# Reading the interface between a minibinder and a deazaflavin-dependent oxidoreductase

The surface this binder covers runs from a largely hydrophobic helix, across an exposed phenylalanine, to a region rich in arginine and lysine. It belongs to a nitroreductase family deazaflavin-dependent oxidoreductase from an Actinomycetes bacterium, and the 70-residue minibinder lays two helices over it.

Target sequence: MTADGTRRYIRPGSLVTRVGNPLMKMLGFAPTLAVRGRKSGAWRTTPVMPLKMGKVTYLVSPRGETDWVRNLRAAGEGELRRFTRPRAFRAAEVPPADRTRFVDAYKRRWARAGPIKQQFDKLPDPTDHPVFQLTFR

Starting binder sequence: SELEAFREDVKEVREGMIAKEKAFKKEVDEILKEEGYGPEERKALVKKYAKILWILLTINAIKYLRNLHQ

This is the structural model for those sequences.
Amino acid sequence: MTADGTRRYIRPGSLVTRVGNPLMKMLGFAPTLAVRGRKSGAWRTTPVMPLKMGKVTYLVSPRGETDWVRNLRAAGEGELRRFTRPRAFRAAEVPPADRTRFVDAYKRRWARAGPIKQQFDKLPDPTDHPVFQLTFR
Amino acid sequence: SELEAFREDVKEVREGMIAKEKAFKKEVDEILKEEGYGPEERKALVKKYAKILWILLTINAIKYLRNLHQ
């Protein structure tokens, strides 16, 4: 490192910020949901937090009738991608009348604070949150 | 069984942590090169930041697995 007045000068805090951003990026364990777009046919991806109840995995939408919900409803199948291990599944939508127990369980596990909680606060009726049961292949 | 499903998830999370550490070390080394650090300084700093990552990954992995399998 030289003090020649060039790029070798290190400002306080700059390295911390540059390393801090990839550090924070690496700390998430959320799988990626991949579903074919209902119009385009192209893979669409979104992060999701799965809900495990016993041996069965469910997906719950905190934001309600999103694009991934509509795509999954139309396709009836998709993949959960975690790291390098995709897991293909078939999806069965849980009827609206049965959503409440899954939404309540989801909220206890993933929505106790932060952005996910805020989404449920904006849409407080549990029957407004689509739920899918997954069967892995 | 529920125990087998848990063990499988632990294995997948552990493999993911290793992959994250590998990618992070590479990215940090590239940042340090751009900032003008020499090879020995980079080696030491990459090791330091990787230790920090691993501690935080372990904490978050435990939280994630506990929440997943409540």

All structures and binding outcomes here come from computation, and none is measured. Each candidate makes substitutions in the binder and is compared with the reference, the best design so far.

## The central contact and the basic patch

What is K20Q+L57M predicted to do to the interaction with the target?

It loosens the predicted interaction greatly. In the reference, binder K20 hydrogen-bonds to the backbone of target M26 and G28 and lies against target M26, F29 and F83, while binder L57 covers target L27 and F29. The candidate has no reliable bound model. Glutamine lacks lysine's reach and charge, and methionine is more flexible than leucine, so either change could be responsible.

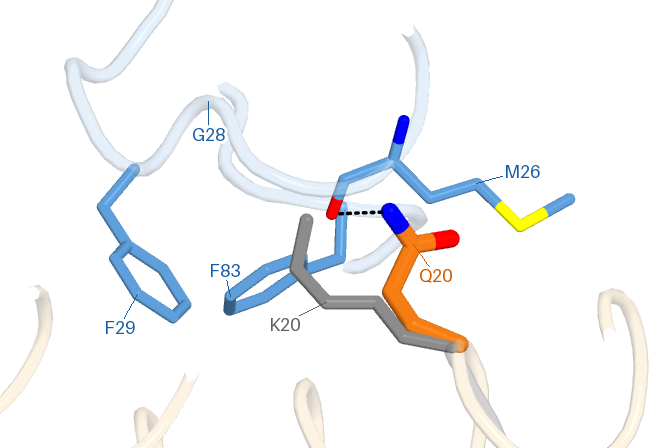
K20Q beside target M26, G28, F29 and F83, with the old side chain gray, the new one orange and the target's residues blue. In every panel, a dashed line is a polar contact in that particular model; the description keeps to bonds found in a majority of the models.

Could D9E+E12D give the binder a tighter hold on the target?

No, a looser hold is predicted. Binder D9 forms salt bridges with target K52 and R82, and binder E12 pairs with target R82 while leaning on target R85. The swap preserves both charges but shifts their reach, so geometry probably matters. The candidate's placement is uncertain, and this pair alone cannot show which change costs it.

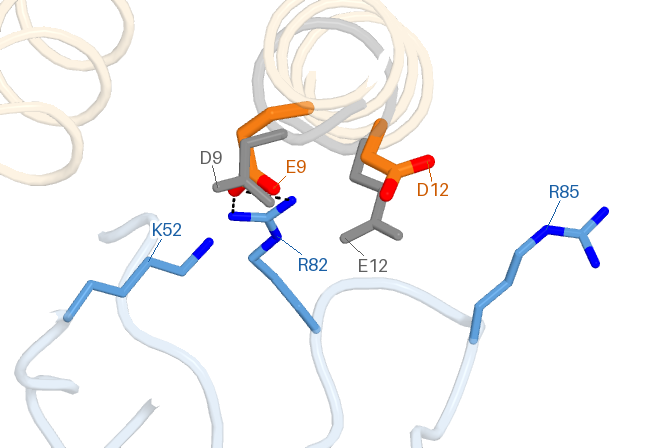
D9E and E12D with target K52, R82 and R85.

Would D9L strengthen the binder's grip?

No, the modelled grip is far weaker, and no dependable binding position emerges. Leucine cannot reproduce aspartate's salt bridges to target K52 and R82, which suggests that this basic spot needs a negative partner.

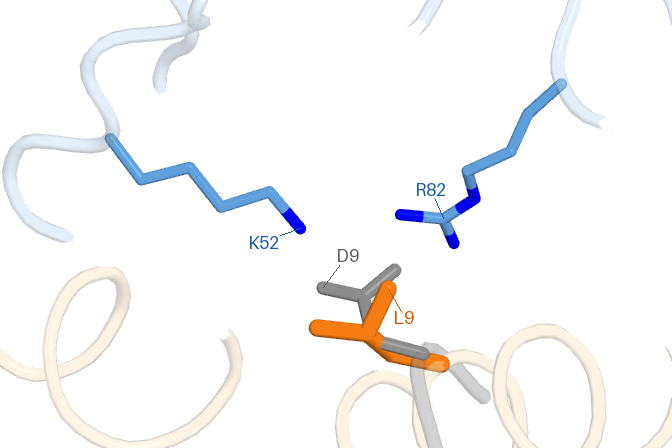
D9L, overlaid on the reference pose, near target K52 and R82.

If we introduce E12Q, should we expect the binder to improve?

No, expect a decline. The salt bridge to target R82 and the contact with target R85 give way to glancing contact with target R82, F83 and R87. Glutamine is about the size of glutamate, making the lost charge a likely cause.

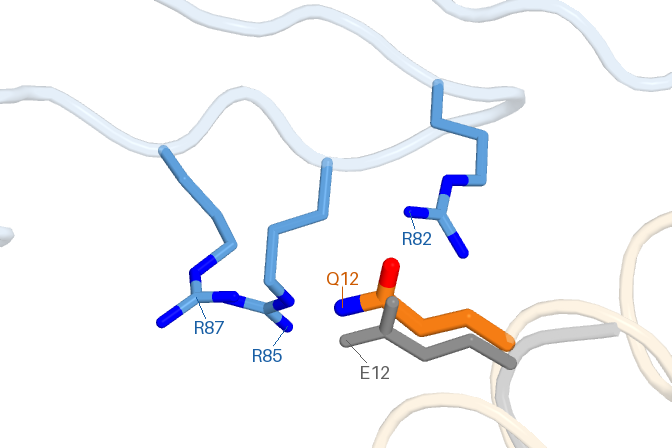
E12Q with target R82, R85 and R87.

## Both ends of the interface

Does the Y49H variant hold onto the target as well as the reference?

No, it is predicted to hold on less well. Binder Y49, in the second helix, rests against target V19. The variant cannot be placed with confidence, but the smaller, more polar histidine plausibly covers that hydrophobic surface less effectively.

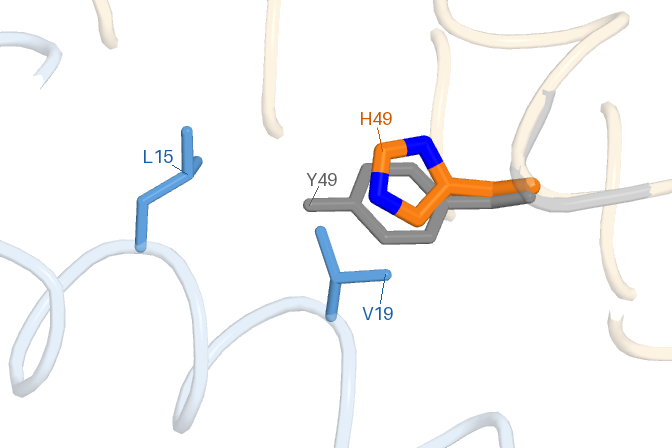
Y49H beside target L15 and V19.

How does F24I+L68W affect the interaction?

The computed interaction becomes much looser. Binder F24 spreads over V19, P22, L23 and M26 of the target helix, while binder L68, near the end of the second helix, meets target P50 and K52. Isoleucine may underfill the first site and tryptophan may crowd the second, though there is no trustworthy bound structure to confirm either idea.

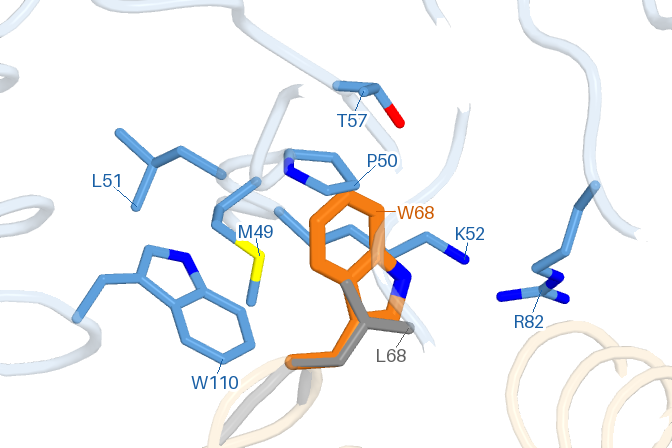
L68W, overlaid on the reference pose, among target residues including P50, K52, R82 and W110.

Could N67E+L68V tighten the binder's hold?

No, the predicted hold loosens. Binder N67 hydrogen-bonds to the backbone of target R109 and touches target W110. Glutamate lacks asparagine's hydrogen-bond donor, and valine shortens the reach of binder position 68 toward target P50 and K52. Either could matter, and the new contacts remain unresolved.

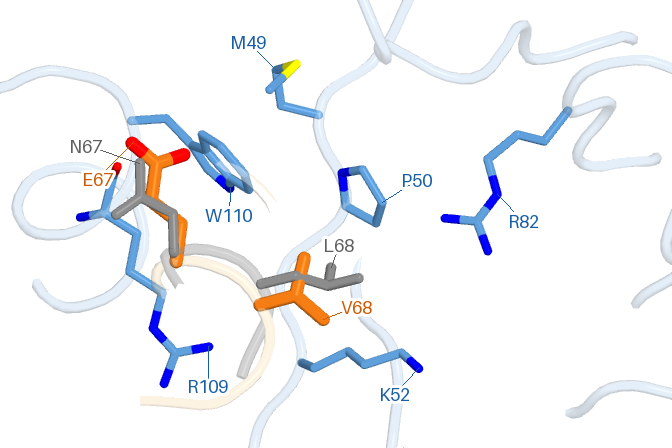
N67E and L68V, overlaid on the reference pose, near target P50, K52, R109 and W110.

Would D9Y+E12Y make the binder grip more strongly?

No, it sharply weakens the predicted grip, leaving no convincing bound arrangement. Both acids facing target K52 and R82 become bulky, neutral rings. Tyrosine can interact favorably with positive side chains, but here it apparently cannot stand in for the salt bridges.

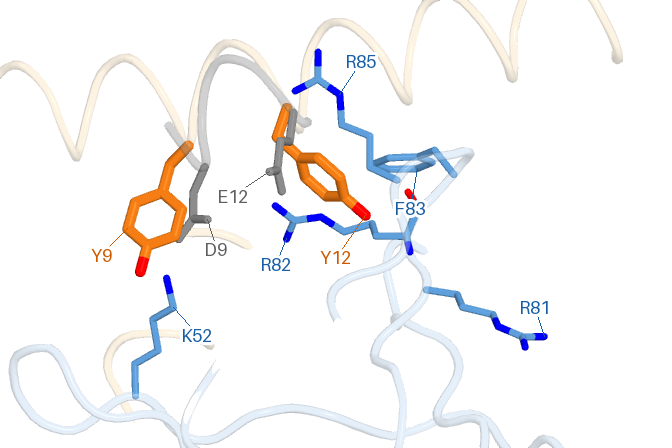
D9Y and E12Y, overlaid on the reference pose, near target K52, R82, F83 and R85.

Should we expect an improvement from L68I?

No, a decline is expected. Isoleucine matches leucine in size but branches closer to the backbone, which may suit the helix or the fit against target P50 and K52 less well. Its contacts are too uncertain to settle the point.

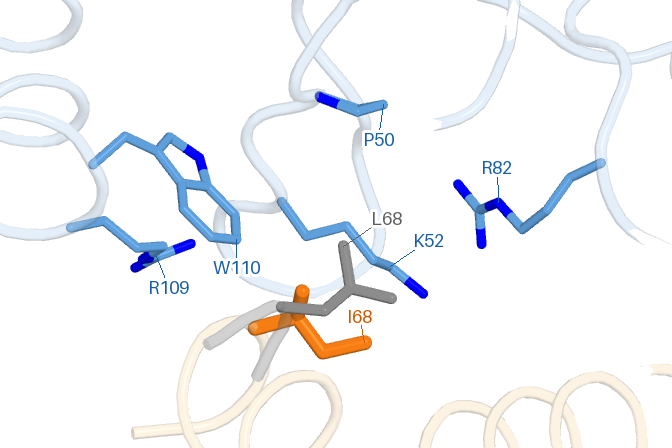
L68I with target P50, K52, R82, R109 and W110.

Does the binder still hold on as well with Y37I+H69Y?

No, its modelled hold is poorer. Binder Y37, in the loop between the helices, touches target I10 and L15, whereas isoleucine makes no lasting contact. At binder position 69, tyrosine keeps histidine's contact with target K52 and adds a hydrogen bond to it. The loss at the loop may outweigh that gain, although neither substitution is tested alone.

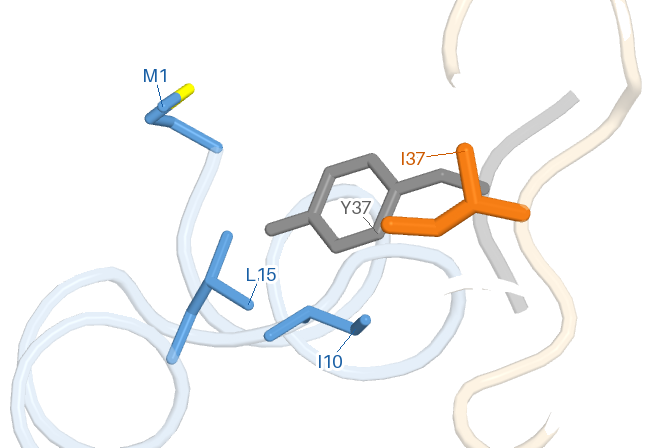
Y37I with target M1, I10 and L15.

## The target loop around R82

What does E12D alone do to the interaction?

It tightens the predicted interaction greatly, and this candidate becomes the reference. Where glutamate pairs with target R82 and touches target R85, aspartate nestles against target R82, F83 and T84. It hydrogen-bonds to the backbone of F83 and T84 and to the T84 side chain.

Elsewhere, binder E15 trades its salt bridge with target R85 for contact with target T84, binder L68 gains a backbone hydrogen bond with target R109, and binder Y64 loses its hydrogen bond to target R82. The shorter acid seems to fit this loop more closely. By inference, the decline with D9E+E12D comes from D9E or from the combination.

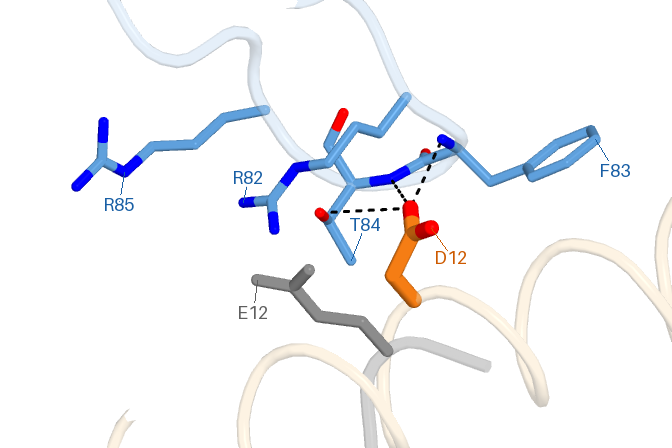
E12D with target R82, F83, T84 and R85.

## The target helix and its neighboring surface

Could L32A give this reference a tighter hold?

No, a far looser hold is predicted. Binder L32 sits against target L15, which alanine only grazes. Binder I31 and L45 pick up contacts with target V19 and L15 respectively, but distant binder D12 loses its hydrogen bonds to target F83 and T84. Removing bulk at one end may alter how the whole helix sits.

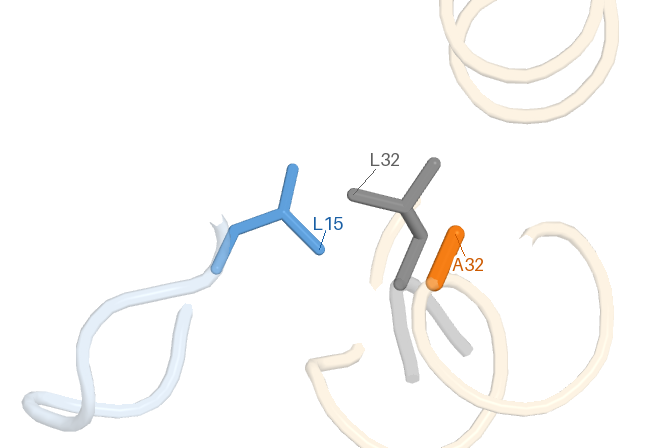
L32A beside target L15.

Would G36L+N60D strengthen the grip on the target?

No, it weakens the computed grip. Binder loop position 36 has no persistent target contact as either residue. Binder N60 hydrogen-bonds to the backbone of target L27, while aspartate bonds to that of target G28 and touches target F29. Binder D12 gains a salt bridge with target R82 but loses its bonds to the backbone of target F83 and T84. The altered hydrogen bonding or the loss of a flexible glycine could each contribute.

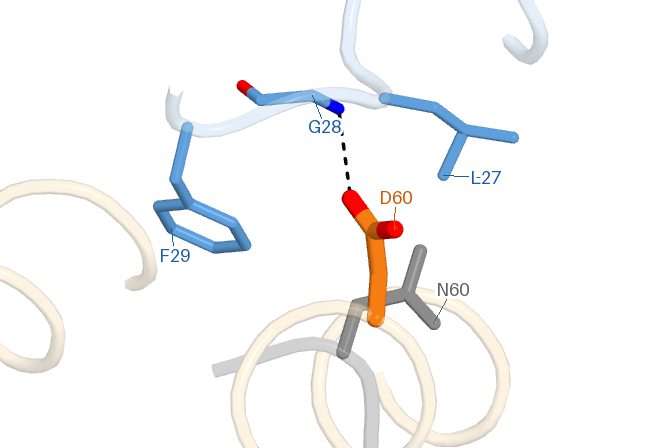
N60D with target L27, G28 and F29.

If we introduce E2L+E27K, should we expect a better binder?

Yes, an improvement is expected, and both substitutions join E12D in the reference. Binder position 2 still touches target K55, and binder position 27 still touches target P22. Binder I31 gains contact with target V19, while binder E15, F24 and Y37 lose contact with target T84, P22 and L15 respectively. These shifts do not readily explain the gain, and neither substitution can claim it alone.

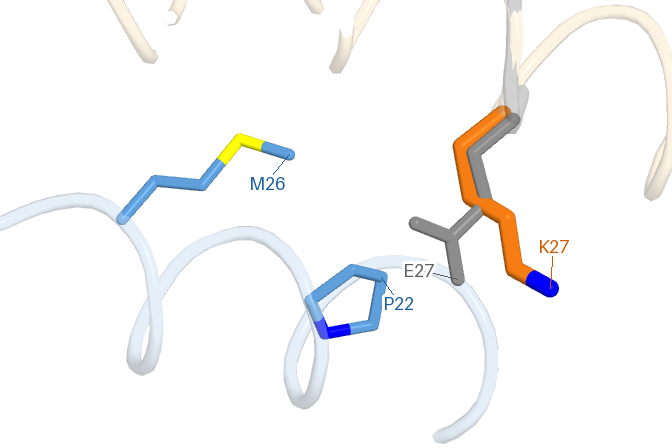
E27K with target P22 and M26.

Does the F24W variant keep as good a hold on the target?

No, it is predicted to hold less well. Tryptophan meets the same target residues as phenylalanine: V19, L23 and M26. Binder K11 gains contact with target T84, but binder I31 leaves target V19 and binder N60 loses its hydrogen bond to the backbone of target L27. The larger ring may nudge the surfaces apart.

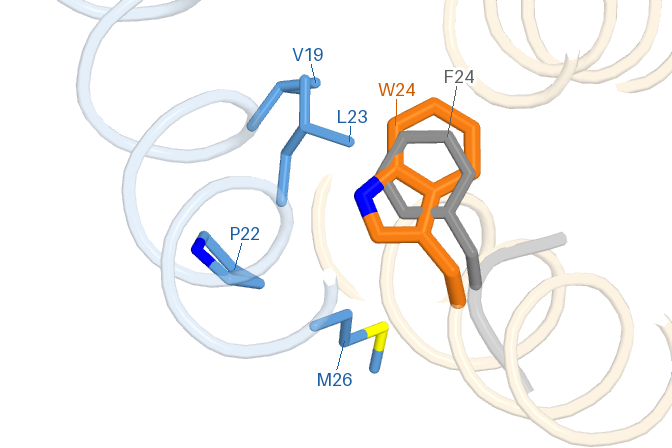
F24W with target V19, P22, L23 and M26.

What happens to the interaction with K27R+E35L?

It loosens greatly in the prediction. Binder E35 gives up its salt bridge with target R18, and leucine lies against target I10 and L15 instead. Arginine at binder position 27 retains contact with target P22 but brings positive charge close to target R18. Both changes plausibly worsen the electrostatics there, and the added hydrophobic contact does not appear to compensate.

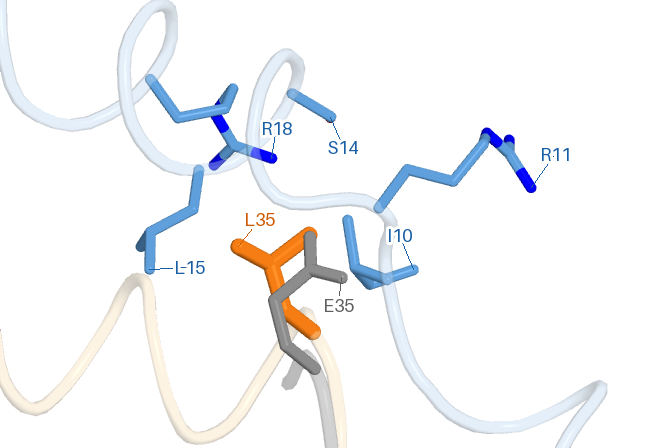
E35L with target I10, R11, S14, L15 and R18.

Could Y64F help the binder hold the target more tightly?

No, the modelled hold is much looser. Phenylalanine keeps tyrosine's contacts with target F29, M49 and W110, and binder F24, Y37 and N60 even regain contacts. However, binder D12 loses its close fit against target T84 and its bonds to the backbone of target F83 and T84. The tyrosine hydroxyl makes no hydrogen bond to the target in the reference, so its role may be indirect, and the local contacts do not explain the drop.

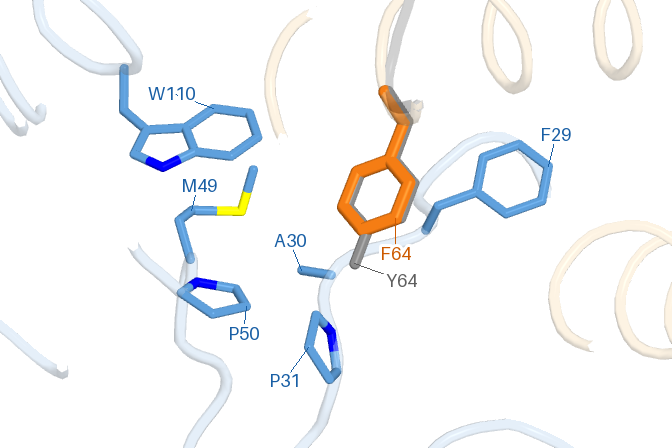
Y64F among target residues including F29, M49 and W110.

## What this surface asks of a binder

The best design overall is E2L+E12D+E27K. It is predicted to bind far better than the start, and its interface is modelled with confidence.

Final binder sequence: SLLEAFREDVKDVREGMIAKEKAFKKKVDEILKEEGYGPEERKALVKKYAKILWILLTINAIKYLRNLHQ

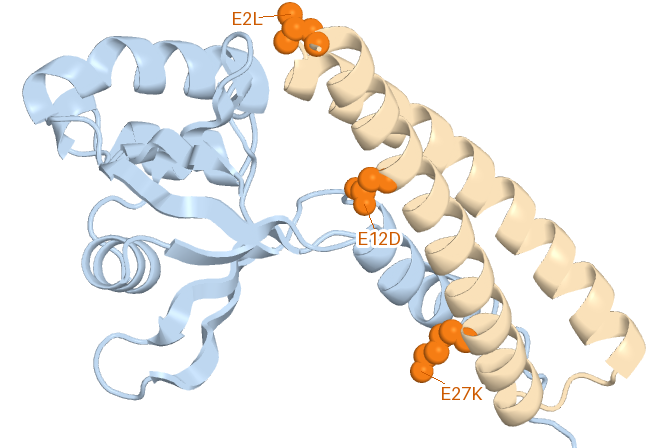
The final complex, with the target pale blue, the binder pale orange and the side chains changed by E2L+E12D+E27K as orange spheres.

The predictions favor well-placed acids at both ends of the interface. Binder D9 pairs with target K52 and R82, binder D12 fits the target loop from R82 to T84, and binder E34 and E35 pair with target R18. Aspartate fares best among the residues tried at binder positions 9 and 12, and several poorer candidates lose the D12 hydrogen bonds through changes made elsewhere.

Between these ends, the models favor keeping binder F24, L32 and Y49 on the hydrophobic target helix, L57 and Y64 over target F29, and L68 against target P50 and K52. Binder K20, N60 and N67 supply hydrogen bonds to the target backbone, although these three and L57 are changed only in paired substitutions. Binder L2 and K27 are likewise supported only as a pair.

The predictions argue against removing the interface acids, bringing positive charge close to target R18, or trimming binder L32. They also call for care with conservative changes, since F24W, L68I and Y64F all weaken computed binding while preserving much of the original chemistry.